# Mutating an antibody against a tape measure chaperone

The target is the tape measure chaperone from Ermolyevavirinae, or possibly one domain of it: MQLGEKPDPKRMPIDFSDFPPLVRDAIEIFNRLGDRYTSTDLGPLYIGKDISTLDFLYNIYEIHDVEDRKLTLEIVQHLDSKIVKQAVSKWKTEAKKLKNKAKHH

The starting binder is an antibody Fv: VH: QVQLVQSGAEVKKPGASVKVSCKASGYSRSILKMNWVRQATGQGLEWMGWIFRVLNDTGYAQKFQGRVTMTRNTSISTAYMELSSLRSEDTAVYYCARLPSGGNVDYRDYWGQGTTVTVSS VL: QSVLTQPPSVSAAPGQKVTISCSGSSSNIGAYFVSWYQQLPGTAPKLLIYDDNKRASGIPDRFSGSKSGTSATLGITGLQTGDEADYYCGTEDAYDFGSYVFGGGTKLTVL

Predicted complex (target, then binder):
């Protein structure tokens, strides 16, 4: 016999309040990861965080549970995707300006 | 064990809006990013966007910018996708889903059953 | 018009082998892991392959995935009539991190 055939959604909400310490730690960890760049004709372009020190940061923040590590990584990757997206968008804008200047030569 | 249950079929007129819900029965913490994907009859899958539940953040496919809004209600474990200024081309089945991302250790996909939206005059 | 190009259809006899290609670019297949989905008529898609070549839970080993450069391939051996479905590749794109793109789909017919 299975206790509670399916969970009551009202008793299992998902919101920010369930994760506030982990979310804060994930943001701090993200900010402590090293930056990666690639060279372009317009200078360096940000291409994301270097996660090689992530295990060390997990230990510093006392994140030992595997599920908490998975959640932290997903949050870090999400934050990184936003920053890379912004960097690429800015790079495209600057490349367009350079193309327009060359045309008026 | 985790099930995504979507709201029922909708019939709309051009110019109206539709709001589809996706409720996580037994919703786990591992579903932080909810995607919305649609499929017109006889056509392929089309990604619309995602909502990231813990940071209240969204990302939309460029095609839907300005017409789509993705929201959530955490107290009832429900995500929403609202599409405005409907046209006949928006007639499709709309899915909520968890899609794979790189570096997965133990990834499983979840799909809602789909919600048919018909836009007709 | 999909960013990821798949053949519109493929066919083979029961027991045979088929491959389905997915062609992209350095900004998607070349940069990110590829997944493959099966969609049986009237149902939601189901994950077959993730991380280029790993089978999802419960997927038989006659399904395989591989990637070379900007191209990915789904292989299906020992074809069964129940394999008749639409097949999609999917991956992320570097120009819009967190975005997702699907191939146009391939209809597999088992003759």
């Amino acid at each position: 016999m299975q206790l509670g055939e399916k969970p009551d959604p009202k008793r299992m909400p998902i919101d920010f309040s369930d994760f506030p310490p982990l979310v804060r730690d994930a943001i701090e960890i993200f900010n402590r990861l090293g930056d990666r760049y690639t060279s372009t004709d317009l200078g360096p372009l940000y291409i994301g965080k270097d996660i090689s020190t992530l295990d060390f940061l997990y230990n510093i923040y006392e994140i030992h549970d595997v599920e908490d590590r998975k959640l932290t990584l997903e949050i870090v990757q999400h934050l990184d995707s936003k920053i890379v997206k912004q960097a690429v968008s800015k790079w495209k804008t600057e490349a367009k300006k350079l193309k327009n200047k060359a045309k008026h030569h | 064990q985790v099930q995504l249950v979507q709201s029922g079929a909708e019939v709309k007129k051009p110019g109206a809006s539709v709001k589809v819900s996706c409720k996580a029965s037994g919703y786990s913490r591992s579903i932080l990013k909810m995607n919305w994907v649609r499929q017109a009859t006889g056509q392929g899958l089309e990604w619309m966007g995602w909502i990231f539940r813990v940071l209240n953040d969204t990302g939309y496919a460029q095609k839907f910018q300005g017409r789509v809004t993705m929201t959530r209600n955490t107290s009832i474990s429900t995500a929403y996708m609202e599409l405005s200024s409907l046209r006949s081309e928006d007639t499709a089945v709309y899915y909520c889903a968890r899609l794979p991302s790189g570096g997965n250790v133990d990834y499983r996909d979840y799909w809602g059953q789909g919600t048919t939206v018909t836009v007709s005059s | 018009q999909s960013v990821l190009t798949q053949p519109p259809s493929v066919s083979a006899a029961p027991g045979q082998k088929v491959t389905i290609s997915c062609s992209g670019s350095s900004s998607n297949i070349g940069a990110y892991f590829v997944s493959w989905y099966q969609q049986l008529p009237g149902t939601a898609p189901k994950l077959l392959i993730y991380d280029d070549n790993k089978r999802a839970s419960g997927i038989p080993d006659r399904f395989s995935g591989s990637k070379s450069g900007t191209s990915a391939t789904l292989g299906i051996t020992g074809l069964q009539t129940g394999d008749e479905a639409d097949y999609y590749c999917g991956t992320e794109d570097a120009y819009d991190f967190g975005s997702y793109v699907f191939g146009g789909g391939t209809k597999l017919t088992v003759l």

The site is mostly helical, with a loop contributing residues such as D15 and F19. It mixes hydrophobic side chains (F19, V23, L71, I75, L79) with acidic (E67, D68, E74), polar (Q77, H78, S81) and basic ones (K70, K82, K85).

Antibody residues are marked HC (heavy chain) or LC (light chain) and numbered sequentially along each chain; unmarked residues belong to the target. Each variant is compared with its parent, the best design so far. All structures and outcomes here come from a prediction model, and real binding may differ.

## 1. HC N104S

What happens when HC N104, a CDR-H3 residue with no steady target contact, becomes serine?

The mutation is expected to help, and the variant becomes the parent. Serine only grazes E74. Elsewhere, HC Y27 gains contact with E67, while HC R29 leaves F19 and LC D96 loses its salt bridge to K85. These mixed changes do not clearly explain the gain.

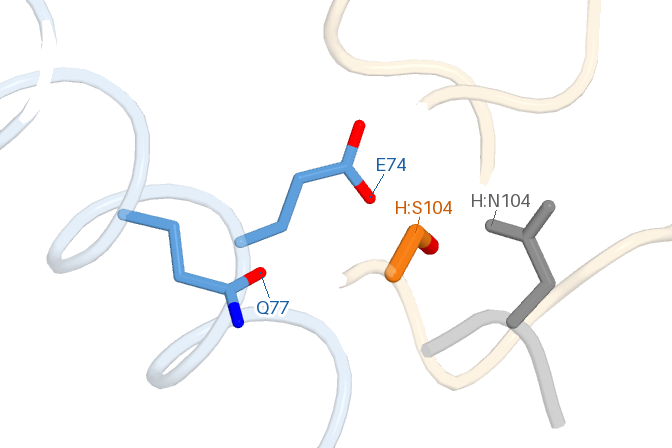
HC N104S near E74 and Q77, with the old side chain gray, the new one orange and target residues blue. Here and below, any dashes link polar atoms that lie close in one sampled model; only those that persist from model to model count as bonds in the text.

## 2. HC D106E

HC D106 rests against K70, close to the like charge of E67. How does a longer acid fare?

It is predicted to diminish binding sharply. The model finds no reliable pose, so new contacts are unknown. The extra reach may bring the negative charge too near E67.

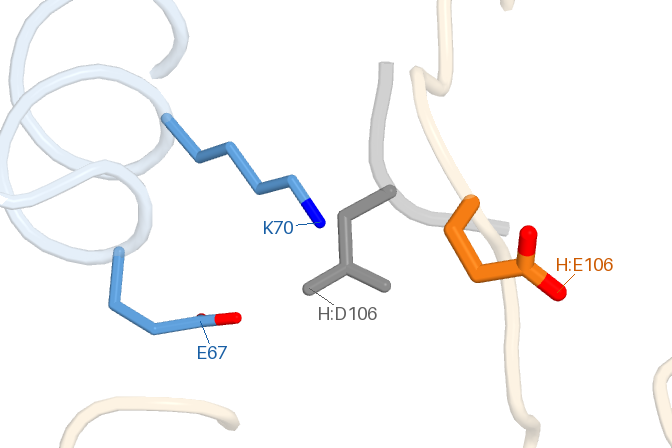
HC D106E laid onto the parent's pose, with E67 and K70.

## 3. HC V105W

What does tryptophan do in place of HC V105, which lies against K70 and L73?

Predicted binding is about unchanged, and the parent stays. Tryptophan keeps the L73 contact but not K70, and HC Y27 leaves E67. The position seems to accept bulk without rewarding it.

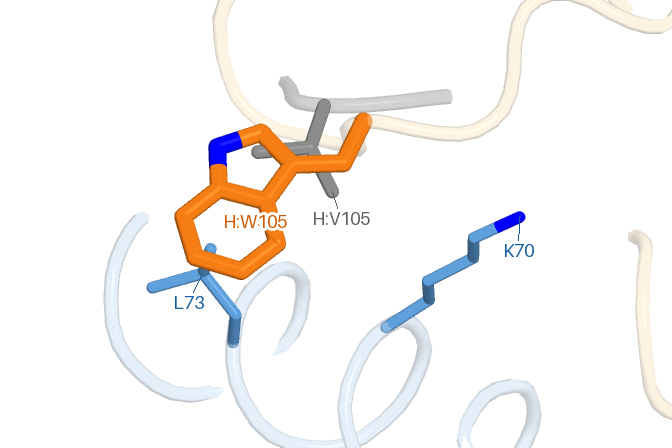
HC V105W with K70 and L73.

## 4. HC G103I

HC G103 only brushes Q77. What if it becomes isoleucine?

This variant is more likely to bind, by the model, and becomes the parent. Isoleucine lies across E74, Q77 and H78, and HC S104 now sits against E74 and hydrogen-bonds to it. Even polar side chains offer carbon surface, and covering it probably helps outweigh the lost HC Y27 contact with E67 and HC R98 salt bridge to E74.

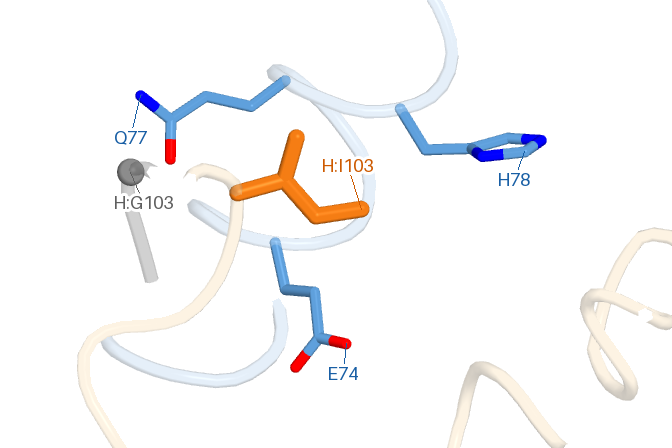
HC G103I with E74, Q77 and H78.

## 5. HC M34I

HC M34, in CDR-H1, makes no steady target contact. What follows from changing it to isoleucine?

The mutation is expected to hurt and is dropped. Isoleucine makes no steady contact either, yet HC I103 loses H78 and HC S104 loses its hold on E74. A branched side chain may fit differently within the antibody, shifting CDR-H3 indirectly.

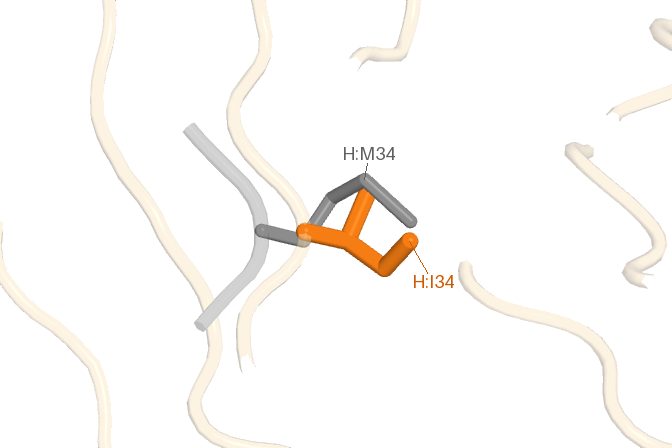
HC M34I, with no target residue close enough to draw.

## 6. HC S30T

How does an added methyl group affect HC S30, which lightly touches L71?

By the model, the variant is less likely to bind, so serine stays. Threonine skims E67 and L71, while HC S104 loses its packing against E74. Such faint contacts leave the cause unclear.

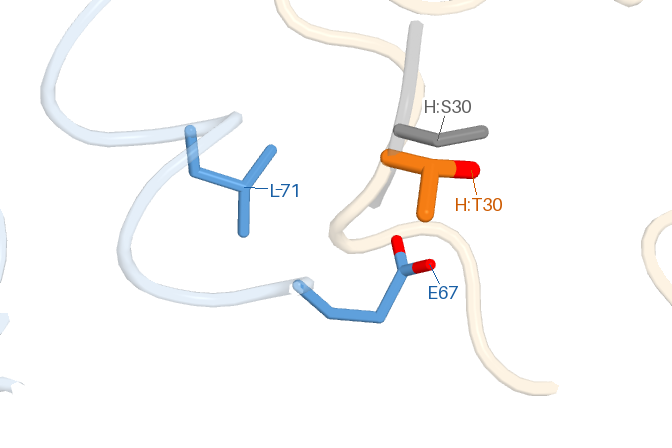
HC S30T with E67 and L71.

## 7. HC R53P

What does proline do at HC R53, a CDR-H2 residue that just reaches F19?

It is predicted to diminish binding and is not kept. Proline has no steady target contact. HC R29 trades L71 for E67, HC L32 loses I75 and HC V54 loses F19, although HC L55 gains F19 and H78. Proline's constrained backbone may reshape the loop and unsettle the hydrophobic contacts nearby.

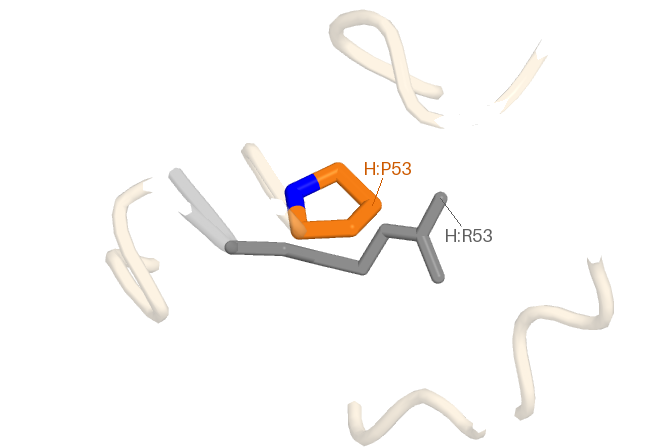
HC R53P, with no target residue close enough to draw.

## 8. HC G102S/LC S99A

HC G102 grazes Q77, and LC S99 in CDR-L3 has no steady target contact. What if they become serine and alanine, respectively?

Together they are predicted to boost binding, and both enter the parent. Their own contacts are unchanged, but HC R108 gains a salt bridge to E67 and the LC A94 backbone hydrogen-bonds to K85. HC D106 also comes near E67's like charge. The benefit may come from repositioned loops, and neither mutation can be credited alone.

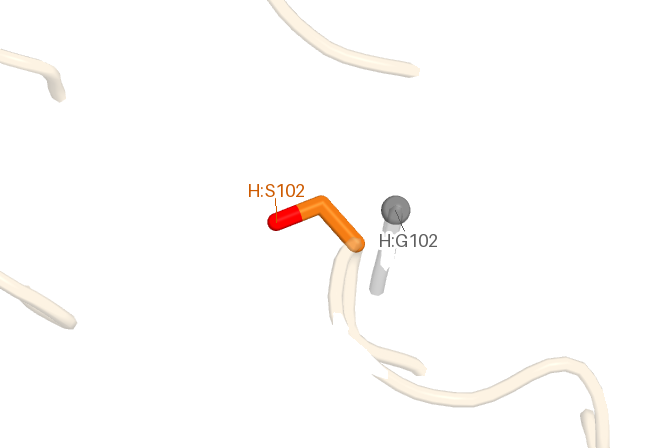
HC G102S, with no target residue close enough to draw.

## 9. HC L55E

HC L55 leans on L79. How does glutamate compare?

It is expected to hurt, so leucine remains. Glutamate forms a salt bridge with K82, but the L79 contact goes, as do the HC V54 contact with V23 and the backbone hydrogen bonds from LC A94 and LC Y95 to K85. The new charge pair apparently cannot repay these losses.

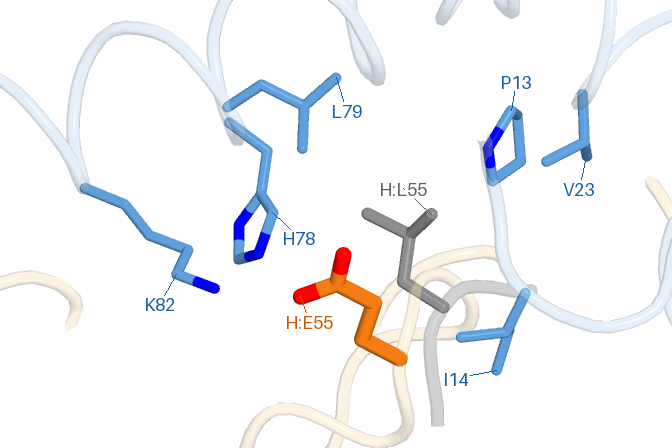
HC L55E with surrounding residues, including V23, H78, L79 and K82.

## 10. HC R53P

In the current parent, HC R53 lightly touches D18. What does proline do in this setting?

The variant is again less likely to bind, by the model, and is set aside. Proline makes no steady contact. Despite some gains elsewhere, HC L32 loses E74 and I75, and HC I103 loses E74. Both proline variants separate HC L32 from I75, suggesting that this position supports its neighbors.

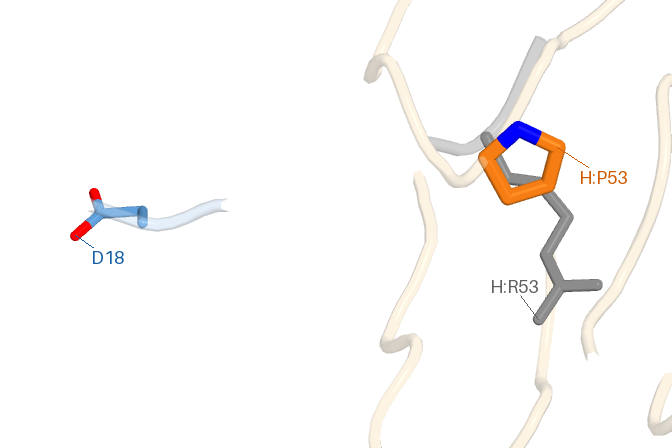
HC R53P with D18.

## 11. LC Y32F

What comes of removing the hydroxyl from LC Y32, a CDR-L1 residue without steady target contact?

The mutation is expected neither to help nor to hurt, and the parent is retained. Phenylalanine also makes no steady contact, so the hydroxyl probably matters little to the interface.

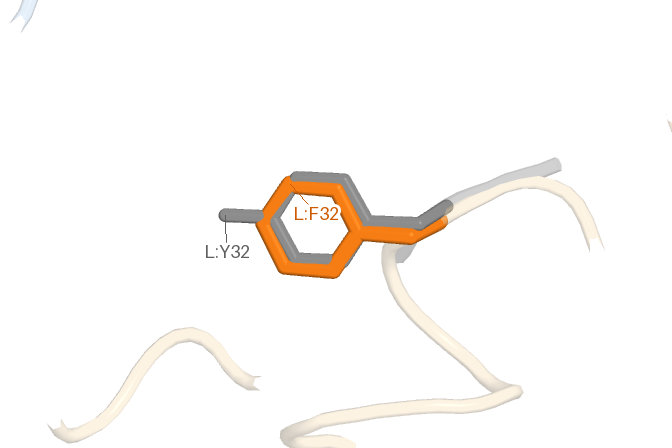
LC Y32F, with no target residue close enough to draw.

## 12. HC L32T

HC L32 nestles among F19, L71, E74 and I75. What happens with the smaller, more polar threonine?

The change is predicted to diminish binding, and leucine stays. Threonine hydrogen-bonds to E74 but gives up leucine's packing. HC F52, HC I103 and HC S104 also stop packing against E74, though HC R98 gains a salt bridge to it. Polar contacts seem a poor substitute for filling this hydrophobic patch.

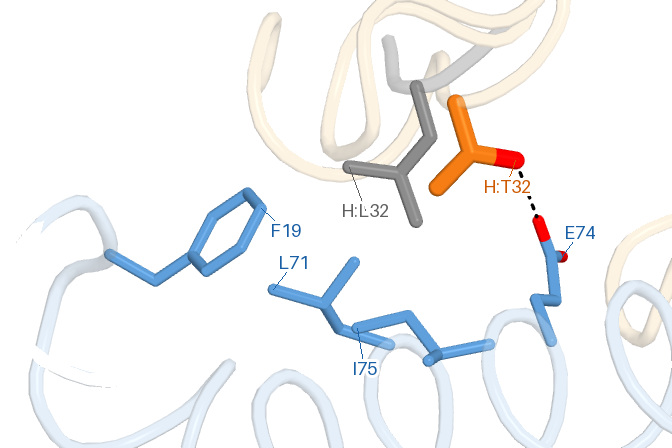
HC L32T with F19, L71, E74 and I75.

## 13. HC S104E

HC S104 touches E74 and hydrogen-bonds to it. What if it becomes glutamate?

This variant is far less likely to bind, by the model, and is discarded. Glutamate still touches E74, placing two negative charges together. The HC V105 backbone gains a hydrogen bond to E74, but HC F52 and HC I103 lose that residue and HC L32 loses I75. Replacing a hydrogen-bond donor with a repelling charge is the likely cause.

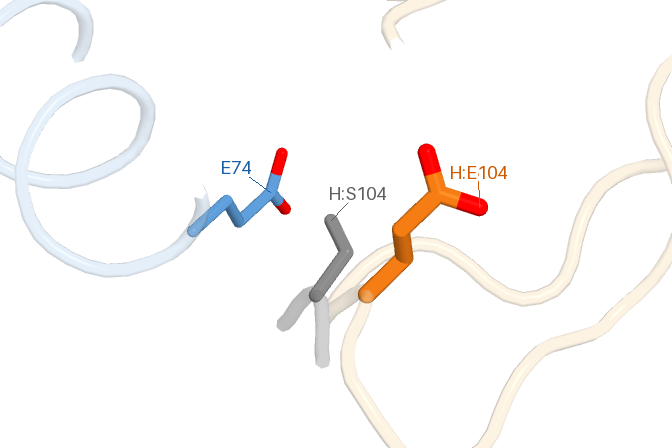
HC S104E with E74.

## 14. HC I103R/LC F97D

HC I103 covers E74, Q77 and H78, while LC F97 covers H78, S81, K82 and K85. How do charged replacements fare?

The pair is expected to hurt and is not carried forward. Arginine touches Q77 and hydrogen-bonds to S81, but aspartate finds no steady partner. The pose shifts, and the LC backbone hydrogen bonds to K85 disappear. Lost hydrophobic packing is a plausible cause, though each mutation's share is unknown.

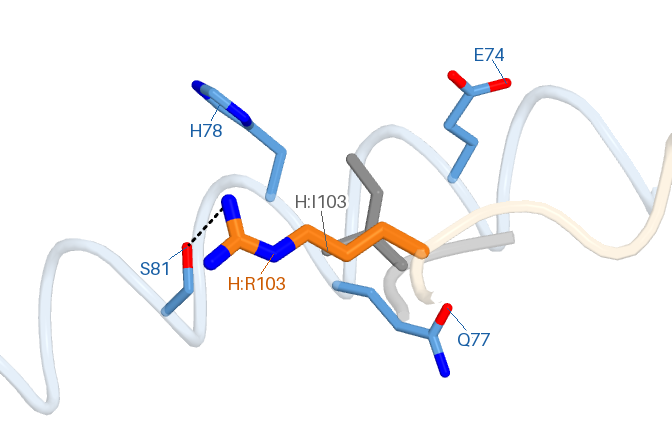
HC I103R with E74, Q77, H78 and S81.

## 15. HC L32A/HC D57W

HC L32 contacts F19, L71, E74 and I75; HC D57 has a hydrogen bond to H78 and a salt bridge to K82. What do alanine and tryptophan do in their places?

They are predicted to diminish binding greatly, so the parent stands. No dependable pose emerges. Alanine may leave a hydrophobic gap, while tryptophan removes a charge pair and may crowd the site. Either or both could be responsible.

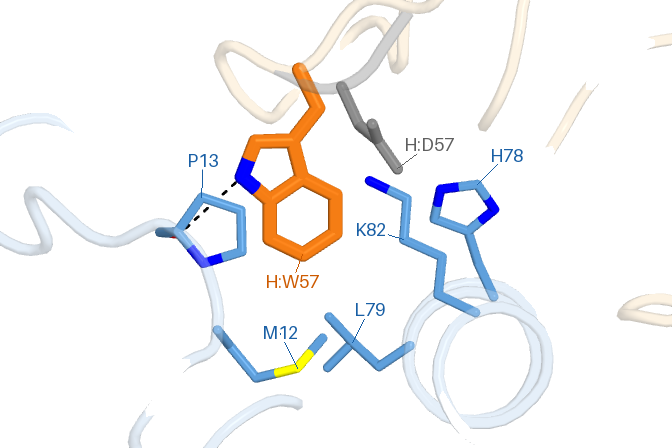
HC D57W with M12, P13, H78, L79 and K82.

## 16. HC S102H

What happens when histidine replaces HC S102, which only skims Q77?

By the model, the variant is about as likely to bind as the parent, which stays. Histidine brushes Q77 and S81. E67 loses both its salt bridge with HC R108 and its unfavorable closeness to HC D106, changes that may offset each other.

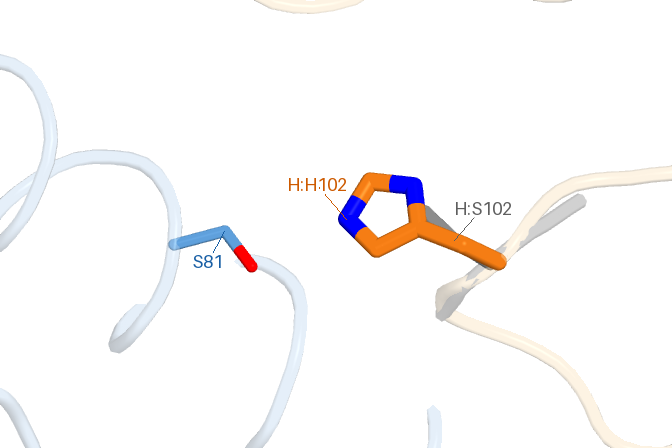
HC S102H with S81.

## 17. HC Y27R/HC L32D

HC Y27 grazes E67 and D68, and HC L32 sits against F19, L71, E74 and I75. What if they become arginine and aspartate?

The combination is expected to hurt badly and is dropped. Arginine forms a salt bridge with D65, while aspartate loses leucine's packing and lies near the like-charged E74. HC I103 also loses E74, and HC R108 its bridge to E67. Given HC L32T, aspartate is the likelier cause, but it is not tested alone.

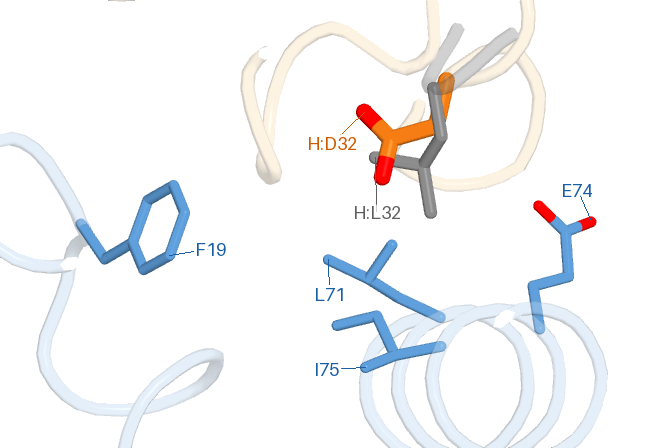
HC L32D with F19, L71, E74 and I75.

## 18. HC V54H/HC S104H

HC V54 fits against F19, V23 and I75, and HC S104 hydrogen-bonds to E74. How does histidine fare at both positions?

The model makes this variant much less likely to bind and cannot place it reliably, so the parent is kept. Larger polar rings may crowd two places suited to small side chains, but their effects cannot be separated.

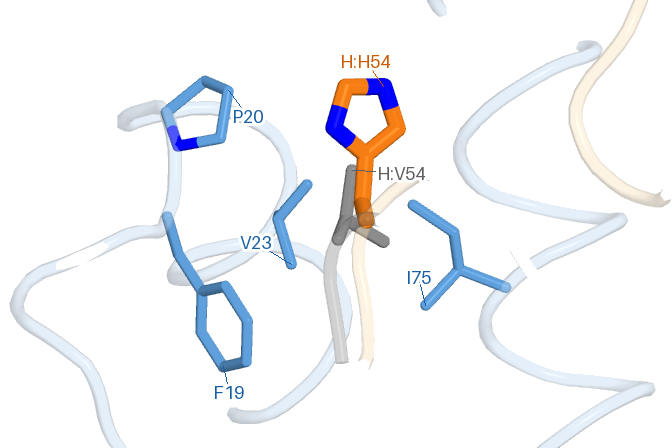
HC V54H with F19, P20, V23 and I75.

## What does this target want from a binder?

The best design overall is variant 8, carrying HC G102S/G103I/N104S and LC S99A: VH: QVQLVQSGAEVKKPGASVKVSCKASGYSRSILKMNWVRQATGQGLEWMGWIFRVLNDTGYAQKFQGRVTMTRNTSISTAYMELSSLRSEDTAVYYCARLPSSISVDYRDYWGQGTTVTVSS VL: QSVLTQPPSVSAAPGQKVTISCSGSSSNIGAYFVSWYQQLPGTAPKLLIYDDNKRASGIPDRFSGSKSGTSATLGITGLQTGDEADYYCGTEDAYDFGAYVFGGGTKLTVL

By the model, it is far more likely to bind than the starting design, although confidence in its predicted interface is moderate.

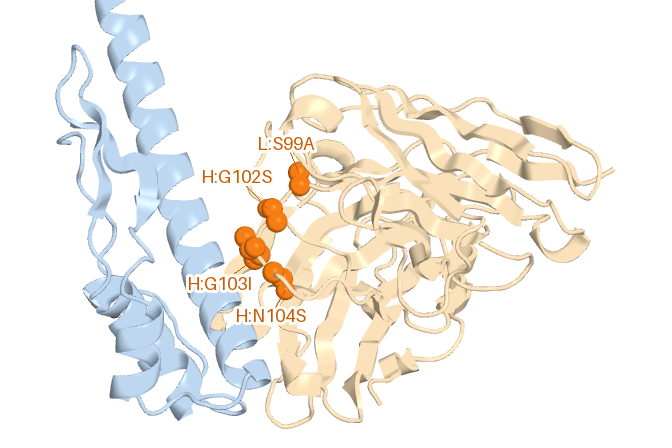
The final complex, with the target pale blue, the binder pale orange and side chains that differ from the start as orange spheres.

The predictions favor hydrophobic side chains over the target's hydrophobic patch: HC L32 on F19, L71 and I75, HC V54 on F19, V23 and I75, and HC L55 on L79. The aromatic rings of HC W50, HC F52 and LC F97 gather around H78, though none is mutated on its own. In CDR-H3, the predictions favor HC I103 lying along the helix and the small hydroxyl of HC S104 facing E74.

Polar contacts complete the modelled interface. HC D57 pairs with H78 and K82, HC R29 with D68, HC R72 with D15, HC R108 with E67, and the CDR-L3 backbone with K85. HC positions 102 and 105 tolerate the larger residues tried, with no predicted gain.

The predictions disfavor acids beside E74, a longer acid at HC 106, and trading hydrophobic packing for a hydrogen bond or salt bridge. They also favor keeping HC S30, HC M34 and HC R53, which touch the target little or not at all but may hold the contacting loops in place.